Q: The target is a DUF5675 domain-containing protein from unclassified Ackermannviridae.

Target sequence: MELELVSKRVVDGATLGDFYVDGEWVGFTLEDGPEGPEGKIDGKTRIPRGRYPIKFREVLSGKTKQYRNKAKYSSFFTWHLELQDVPNYEYVYIHAGNTPEHTLGCILVGYTQEWDKAFVGRSGDCFSAIYKRVQQALVDGDEVWITVQ

Starting minibinder: GDEGLSPYERQDNHEDRHDRRVQESREEAKPYARQYAADNGLDVDVDALEDDDLDELALKELLAAEAAAQ

The predicted pose of the binder on its target:
């Protein structure tokens, strides 16, 4: 399974983009802004562009418990979808959220996006749909890769 | 720094910072969502809204304020 995040523009310290699963558009994305001359700024900068494996993060962490206990996700959510081998970033998930304040480098997804605002909407529904497809691929033993461009 | 922390402690500290940042951001959004609801006659309990609904109402208030300032 091949995921693609295609960056479109930077608005108010956020990177807005499009998300594809095996060539099919599945939603919009929001990330933090690009690195400046000083490099990574914790809570402010997006992950490096690149191609990363995706695997389950099989640790019963606080954030895993949080998602398992939310009514919106509890019927299907098992483990976070984690990007592997991201330079200088740890615990990089694809997850729900609406603004740059809702990420420390994770990829946020949503069905709606404002043209000139650092915002994605209907993030919970969009995340749920993407999660279920990627989860099934990983359970079936398929490799899952994301290209962040 | 995270020096001397176990892998589980580093992950928990990272997730606690993330959760705190998200909680603070959403608490800051609530006054805007309340203002939008009041101005538009919406009968909602802002403290009980789902995350997407809270942040969307807050965005709508910011958009309305920008339009009024033109």
């Amino acid at each position: 399974m091949e995921l693609e995040l295609v960056s479109k523009r930077v608005v108010d310290g956020a990177t807005l983009g499009d998300f594809y699963v095996d060539g099919e558009w599945v939603g919009f994305t929001l990330e933090d802004g690009p690195e400046g001359p000083e490099g990574k700024i914790d809570g402010k900068t997006r992950i490096p562009r690149g191609r990363y494996p995706i695997k389950f993060r099989e640790v019963l962490s606080g954030k895993t418990k949080q998602y398992r206990n939310k009514a919106k996700y509890s019927s299907f959510f098992t483990w976070h979808l984690e990007l592997q081998d991201v330079p200088n970033y740890e615990y990089v998930y694809i997850h729900a959220g609406n603004t740059p304040e809702h990420t420390l480098g994770c990829i946020l997804v949503g069905y709606t996006q404002e043209w000139d605002k650092a915002f994605v909407g209907r993030s919970g529904d969009c995340f749920s749909a993407i999660y279920k497809r990627v989860q099934q691929a990983l359970v079936d033993g398929d490799e899952v890769w994301i290209t962040v461009q | 720094g995270d020096e001397g922390l176990s892998p589980y402690e580093r992950q928990d500290n990272h997730e606690d910072r993330h959760d705190r940042r998200v909680q603070e951001s959403r608490e800051e959004a609530k006054p805007y969502a309340r203002q939008y609801a009041a101005d538009n006659g919406l009968d909602v309990d802002v403290d009980a809204l789902e995350d997407d609904d809270l942040d969307e109402l807050a965005l709508k208030e910011l958009l309305a304020a920008e339009a009024a300032a033109q």

All structures and binding effects here are computed estimates, with no experimental test behind them.

Taking the starting binder as the reference, which label fits its Gln35Arg mutant: beneficial, detrimental or neutral?

A: Neutral, by prediction. At this position in the binder's first helix, neither glutamine nor arginine keeps a steady contact with the target, so the new charge has no evident partner. The reference stays.

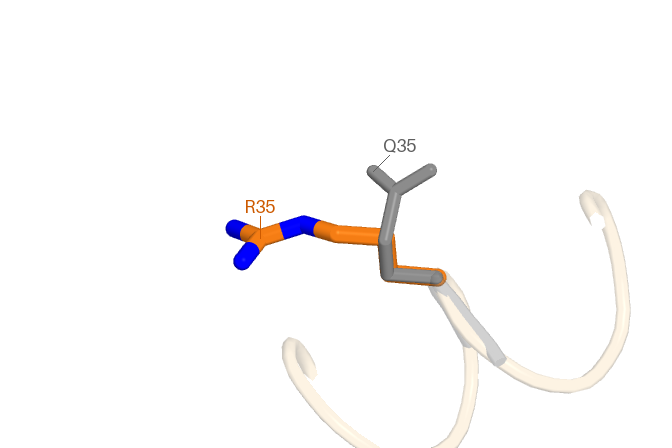
Gln35Arg, with no target residue near enough to draw; close-ups show the old side chain in gray, the new in orange and target residues in blue. The close-ups each come from a single predicted structure, whose polar contacts are dashed; the description keeps to bonds found in a majority of the models.

Q: Suppose someone swaps in Glu66Ile. Is that an upgrade?

A: No, a large predicted downgrade. Glu66, in the binder's second helix, forms a salt bridge with the target's Lys117. Isoleucine cannot pair with that charge, which may be why the mutant finds no reliable binding position.

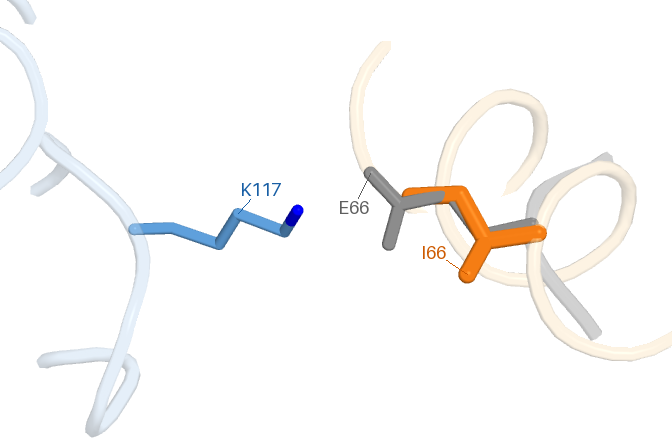
Glu66Ile overlaid on the reference pose, with target Lys117.

Q: How does Pro7Met change binding?

A: It leaves predicted binding about as it is. Pro7, in the first helix, only grazes the target's Tyr91. Methionine brushes both Tyr91 and Arg57, apparently too lightly to matter, and is not kept.

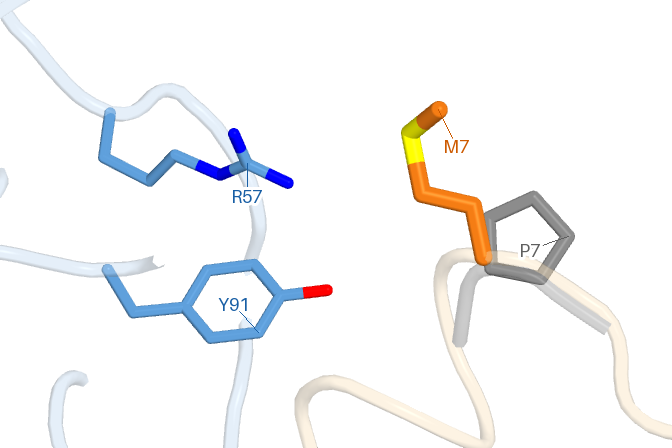
Pro7Met with target Arg57 and Tyr91.

Q: What's the binding outcome of Asp52Phe?

A: A steep predicted reduction. From the second helix, Asp52 hydrogen-bonds to the target's Asn98 and to the backbone of Ser123 and Gly124, while lying against Arg122 and Ser123. A compact carboxylate suits such a cluster of polar groups. Phenylalanine is bulkier and cannot make those bonds, a likely reason the mutant's placement becomes uncertain.

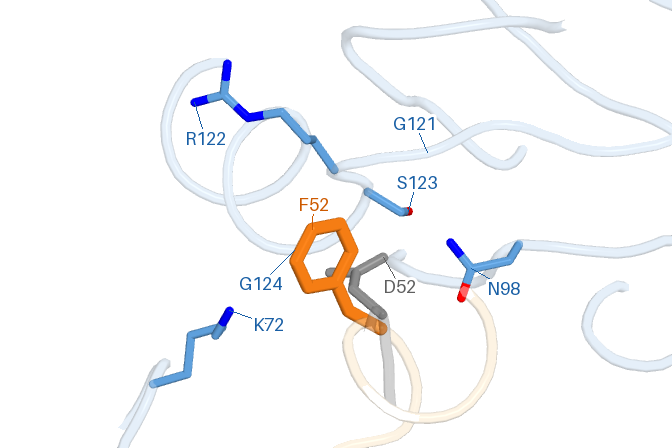
Asp52Phe with target residues including Asn98, Arg122, Ser123 and Gly124.

Q: Which label goes to Glu56Gln?

A: Detrimental, and strongly so in the prediction. Glu56, in the second helix, makes only glancing contact with the target's Phe119, yet this similarly sized, uncharged replacement leaves no dependable model of the complex. The contacts don't explain it.

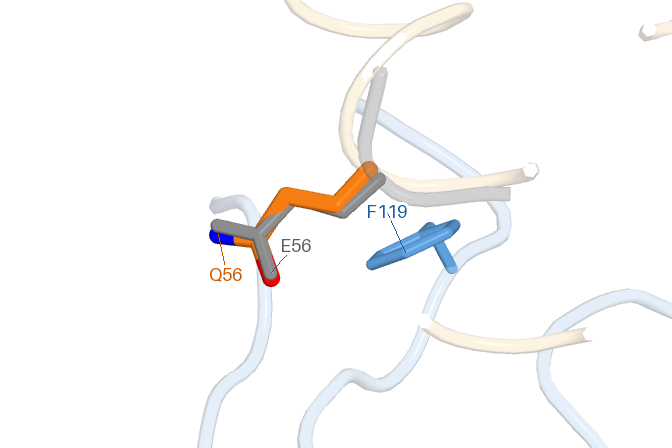
Glu56Gln superimposed on the reference pose, with target Phe119.

Q: Would Glu15Trp be an upgrade?

A: No, a predicted downgrade. Glu15 reaches from the first helix to hydrogen-bond with the target's Ser61 and Tyr93 and the backbone of Gly62 and Lys63, and it also rests against Lys63. A large indole ring probably cannot stand in for a carboxylate that accepts hydrogen bonds from several directions. The mutant's pose is uncertain.

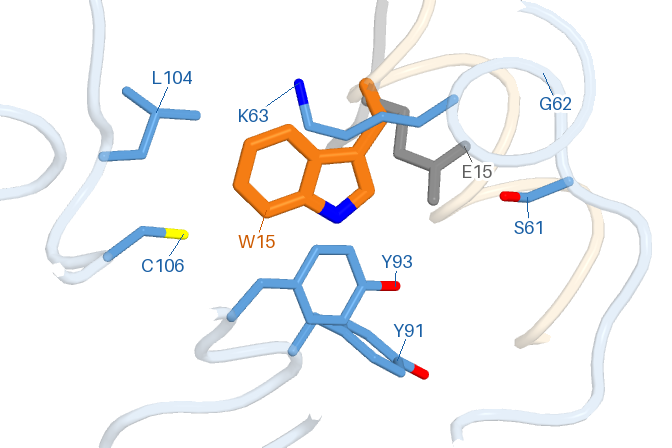
Glu15Trp with target residues including Ser61, Gly62, Lys63 and Tyr93.

Q: What does Glu56Leu do to binding?

A: It badly erodes predicted binding. Leucine might seem a natural neighbor for the target's Phe119, but no convincing complex emerges. Both polar glutamine and hydrophobic leucine fare poorly here, so the negative charge they both remove may matter, even without a salt bridge to show for it.

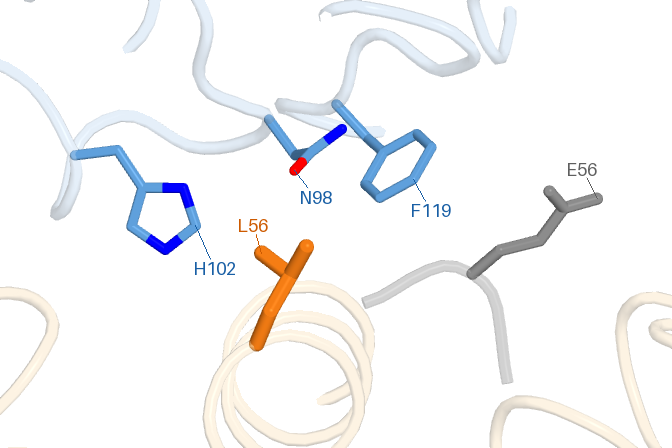
Glu56Leu overlaid on the reference pose, with target Asn98, His102 and Phe119.

Q: What's the outcome of Asp19Lys?

A: A large drop in predicted binding. Asp19, in the first helix, only skims the target's Gln66, and with lysine the binder has no well-defined placement. Reversing the charge could upset the local electrostatics, but so faint a contact cannot establish the cause.

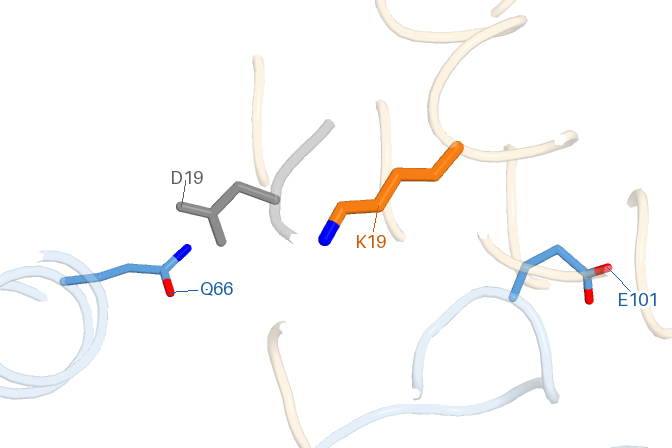
Asp19Lys superimposed on the reference pose, with target Gln66 and Glu101.

Q: Is Arg21Gln beneficial, detrimental or neutral?

A: Detrimental, as modeled. Arg21, in the first helix, forms a salt bridge with the target's Glu101, hydrogen-bonds to the backbone of Gly43 and Glu101, and lies against both of them and Leu104. Glutamine is shorter and uncharged, so it probably cannot span the same partners. Where this mutant would sit is unclear.

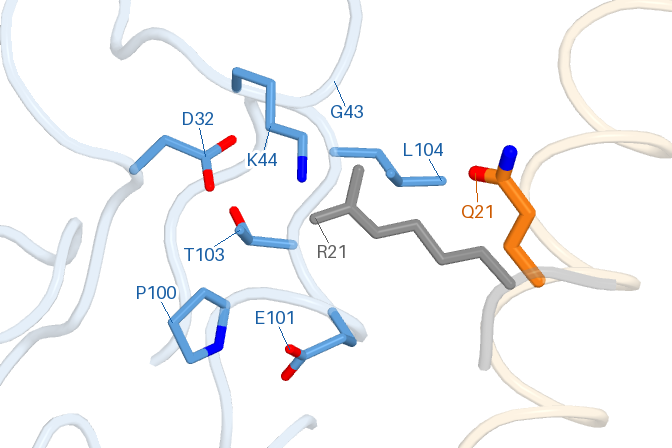
Arg21Gln with target residues including Gly43, Glu101 and Leu104.

Q: Suppose Leu63Tyr goes in. Does that upgrade binding?

A: No, the prediction is a downgrade. Leu63, in the second helix, rests against the target's Lys117, whose long carbon chain offers a surface for nonpolar contact. Tyrosine's broad, rigid ring may fit less well there, although the mutant gives no trustworthy pose to confirm that.

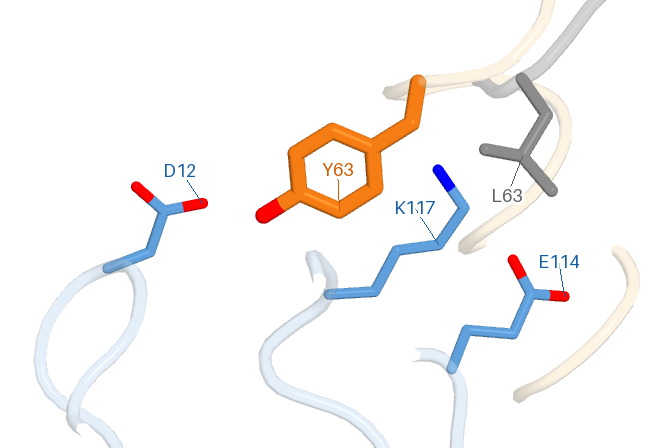
Leu63Tyr with target residues including Glu114 and Lys117.

Q: How does Glu50Arg affect binding?

A: It sharply erodes predicted binding. Glu50 lies in a binder loop, just within reach of the target's Lys72. Arginine would bring one positive charge toward another, and repulsion may be why no reliable arrangement appears.

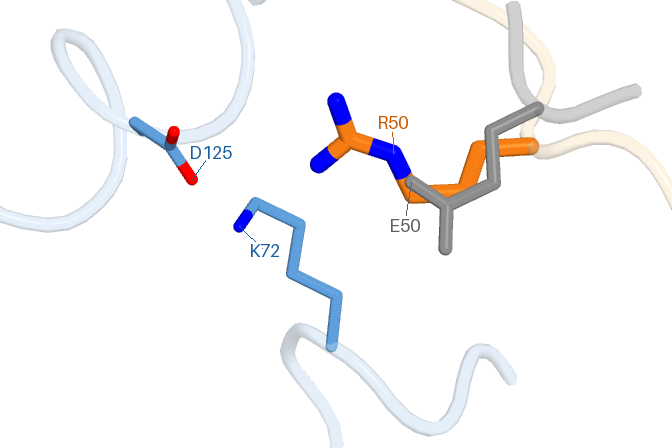
Glu50Arg with target Lys72 and Asp125.

Q: What's the binding outcome of Asp55Phe?

A: A predicted improvement, and this mutant becomes the reference. Asp55, in the second helix, lies against the target's Asn98 and Phe119 without a hydrogen bond or salt bridge. Phenylalanine packs against Asn98 and His102 instead, plausibly covering that surface better while avoiding the cost of shielding an unpaired charge from water.

The gain comes despite losses elsewhere. Binder Glu15 gives up its hydrogen bond to target Tyr93, and binder Arg26 loses both its bond to Asn98 and its contact with His102.

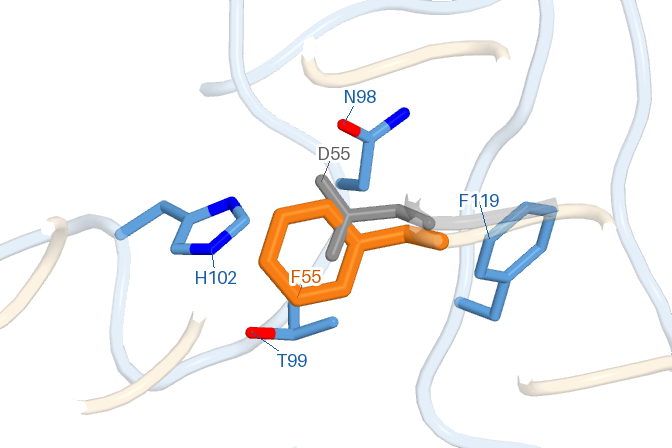
Asp55Phe with target Asn98, Thr99, His102 and Phe119.

Q: Against that reference, which label fits Glu28Arg?

A: Beneficial, by prediction. Glu28, in the first helix, has no lasting contact with the target, whereas arginine forms a salt bridge with the target's Glu101. Replacing a like charge with a long, oppositely charged side chain probably accounts for the gain. The reference now carries Glu28Arg/Asp55Phe.

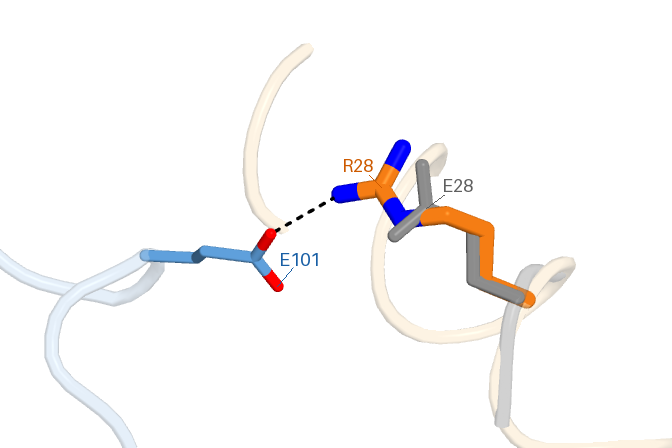
Glu28Arg with target Glu101.

Q: Would swapping in Phe55Trp be an upgrade?

A: No, a major predicted downgrade. Tryptophan still touches the target's Asn98, but trades His102 for Thr99 and Phe119. Elsewhere, binder His18 loses its packing against target Leu104, while binder Arg10 gains a salt bridge to target Glu90. The larger ring may nudge the whole binder into a poorer fit that the new contacts cannot offset. Phe55 stays.

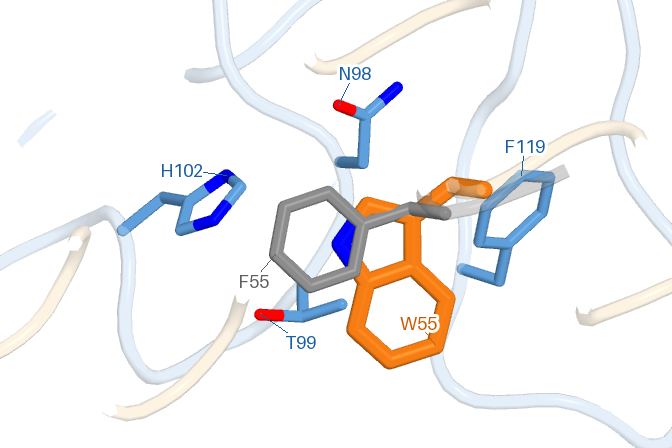
Phe55Trp with target Asn98, Thr99, His102 and Phe119.

Q: Briefly, how does Asp12Glu change binding?

A: It boosts predicted binding. Asp12, in the first helix, holds no steady contact with the target. Glutamate has the same charge and one more methylene group, apparently just the reach needed to hydrogen-bond to the backbone of the target's Gly62. The mutation joins the reference, making it Asp12Glu/Glu28Arg/Asp55Phe.

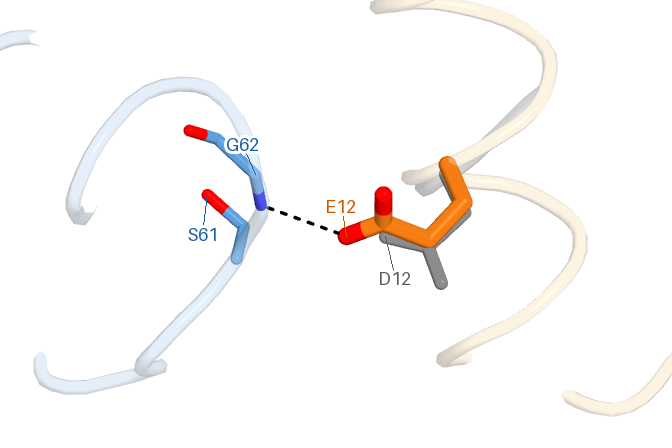
Asp12Glu with target Ser61 and Gly62.

Q: What's the outcome of Glu50Tyr?

A: A large predicted reduction. In the current reference, the loop residue Glu50 forms a salt bridge with the target's Lys72, and tyrosine replaces it with no persistent contact. Since uncharged tyrosine and positive arginine both do badly, repulsion alone is not enough of an explanation. The negative charge itself seems valuable here.

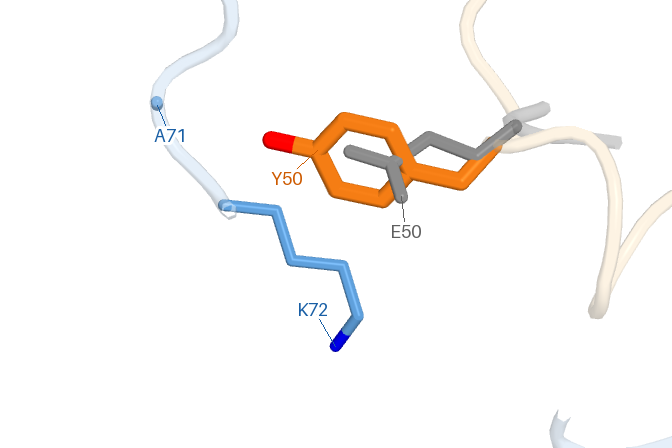
Glu50Tyr with target Ala71 and Lys72.

Q: And is Leu63Lys beneficial, detrimental or neutral?

A: Neutral, as modeled. In this reference, Leu63 lies against the target's Glu114, and lysine turns that contact into a salt bridge. The charge pairing may simply offset the loss of leucine's packing. Flexible lysine seems easier to accommodate than tyrosine, though the two are compared with different references. Leu63 stays.

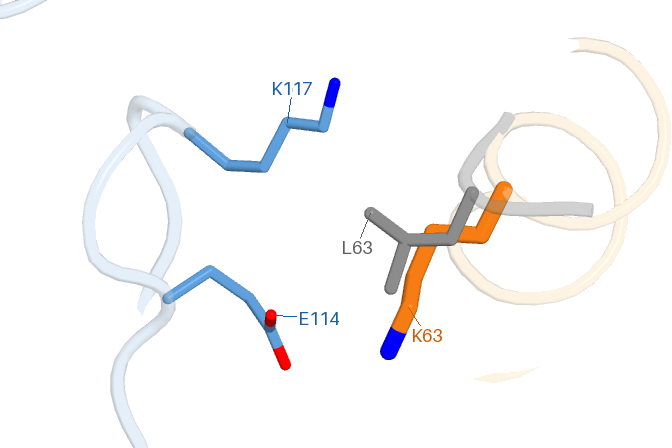
Leu63Lys with target Glu114 and Lys117.

Q: Which design comes out best overall?

A: Asp12Glu/Glu28Arg/Asp55Phe. Its predicted binding is far better than that of the starting binder, and its interface is modeled with confidence.

Final sequence: GDEGLSPYERQENHEDRHDRRVQESRERAKPYARQYAADNGLDVDVDALEDDDLFELALKELLAAEAAAQ

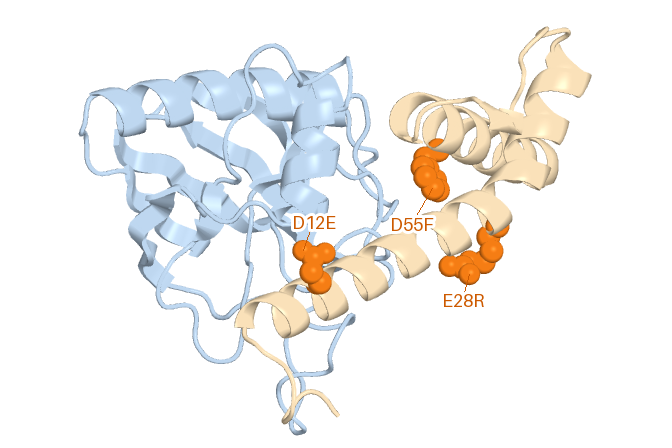
The whole final complex, with the target in pale blue, the binder in pale orange and the side chains that differ from the start as orange spheres.

Q: What does this target want from a binder?

A: The predictions favor two helices with well-placed polar side chains and a little nonpolar packing. On the binder's first helix, they favor glutamates at 12 and 15 to meet the target backbone around Gly62, and arginines at 21 and 28 to engage Glu101 and its surroundings. Binder Gln11, His14, Arg17, His18, Val22 and Ser25 also contact the target, but no mutant probes them.

In the loop and second helix, they favor acidic residues at binder positions 50 and 66, facing target Lys72 and Lys117, and a compact aspartate at 52 for Asn98 and the Ser123 and Gly124 backbone. Position 55 does best with phenylalanine, set against target Asn98, Thr99 and His102. Binder leucines 59, 62 and 63 pack along the patch formed by target Glu114, Lys117 and Phe119, with lysine tolerated at 63.

The predictions argue against aromatic rings at binder positions 15, 50, 52 and 63, against enlarging Phe55 to tryptophan, and against removing the charge at 21 or 66. They also favor keeping binder Asp19 and Glu56, which matter more than their faint contacts suggest.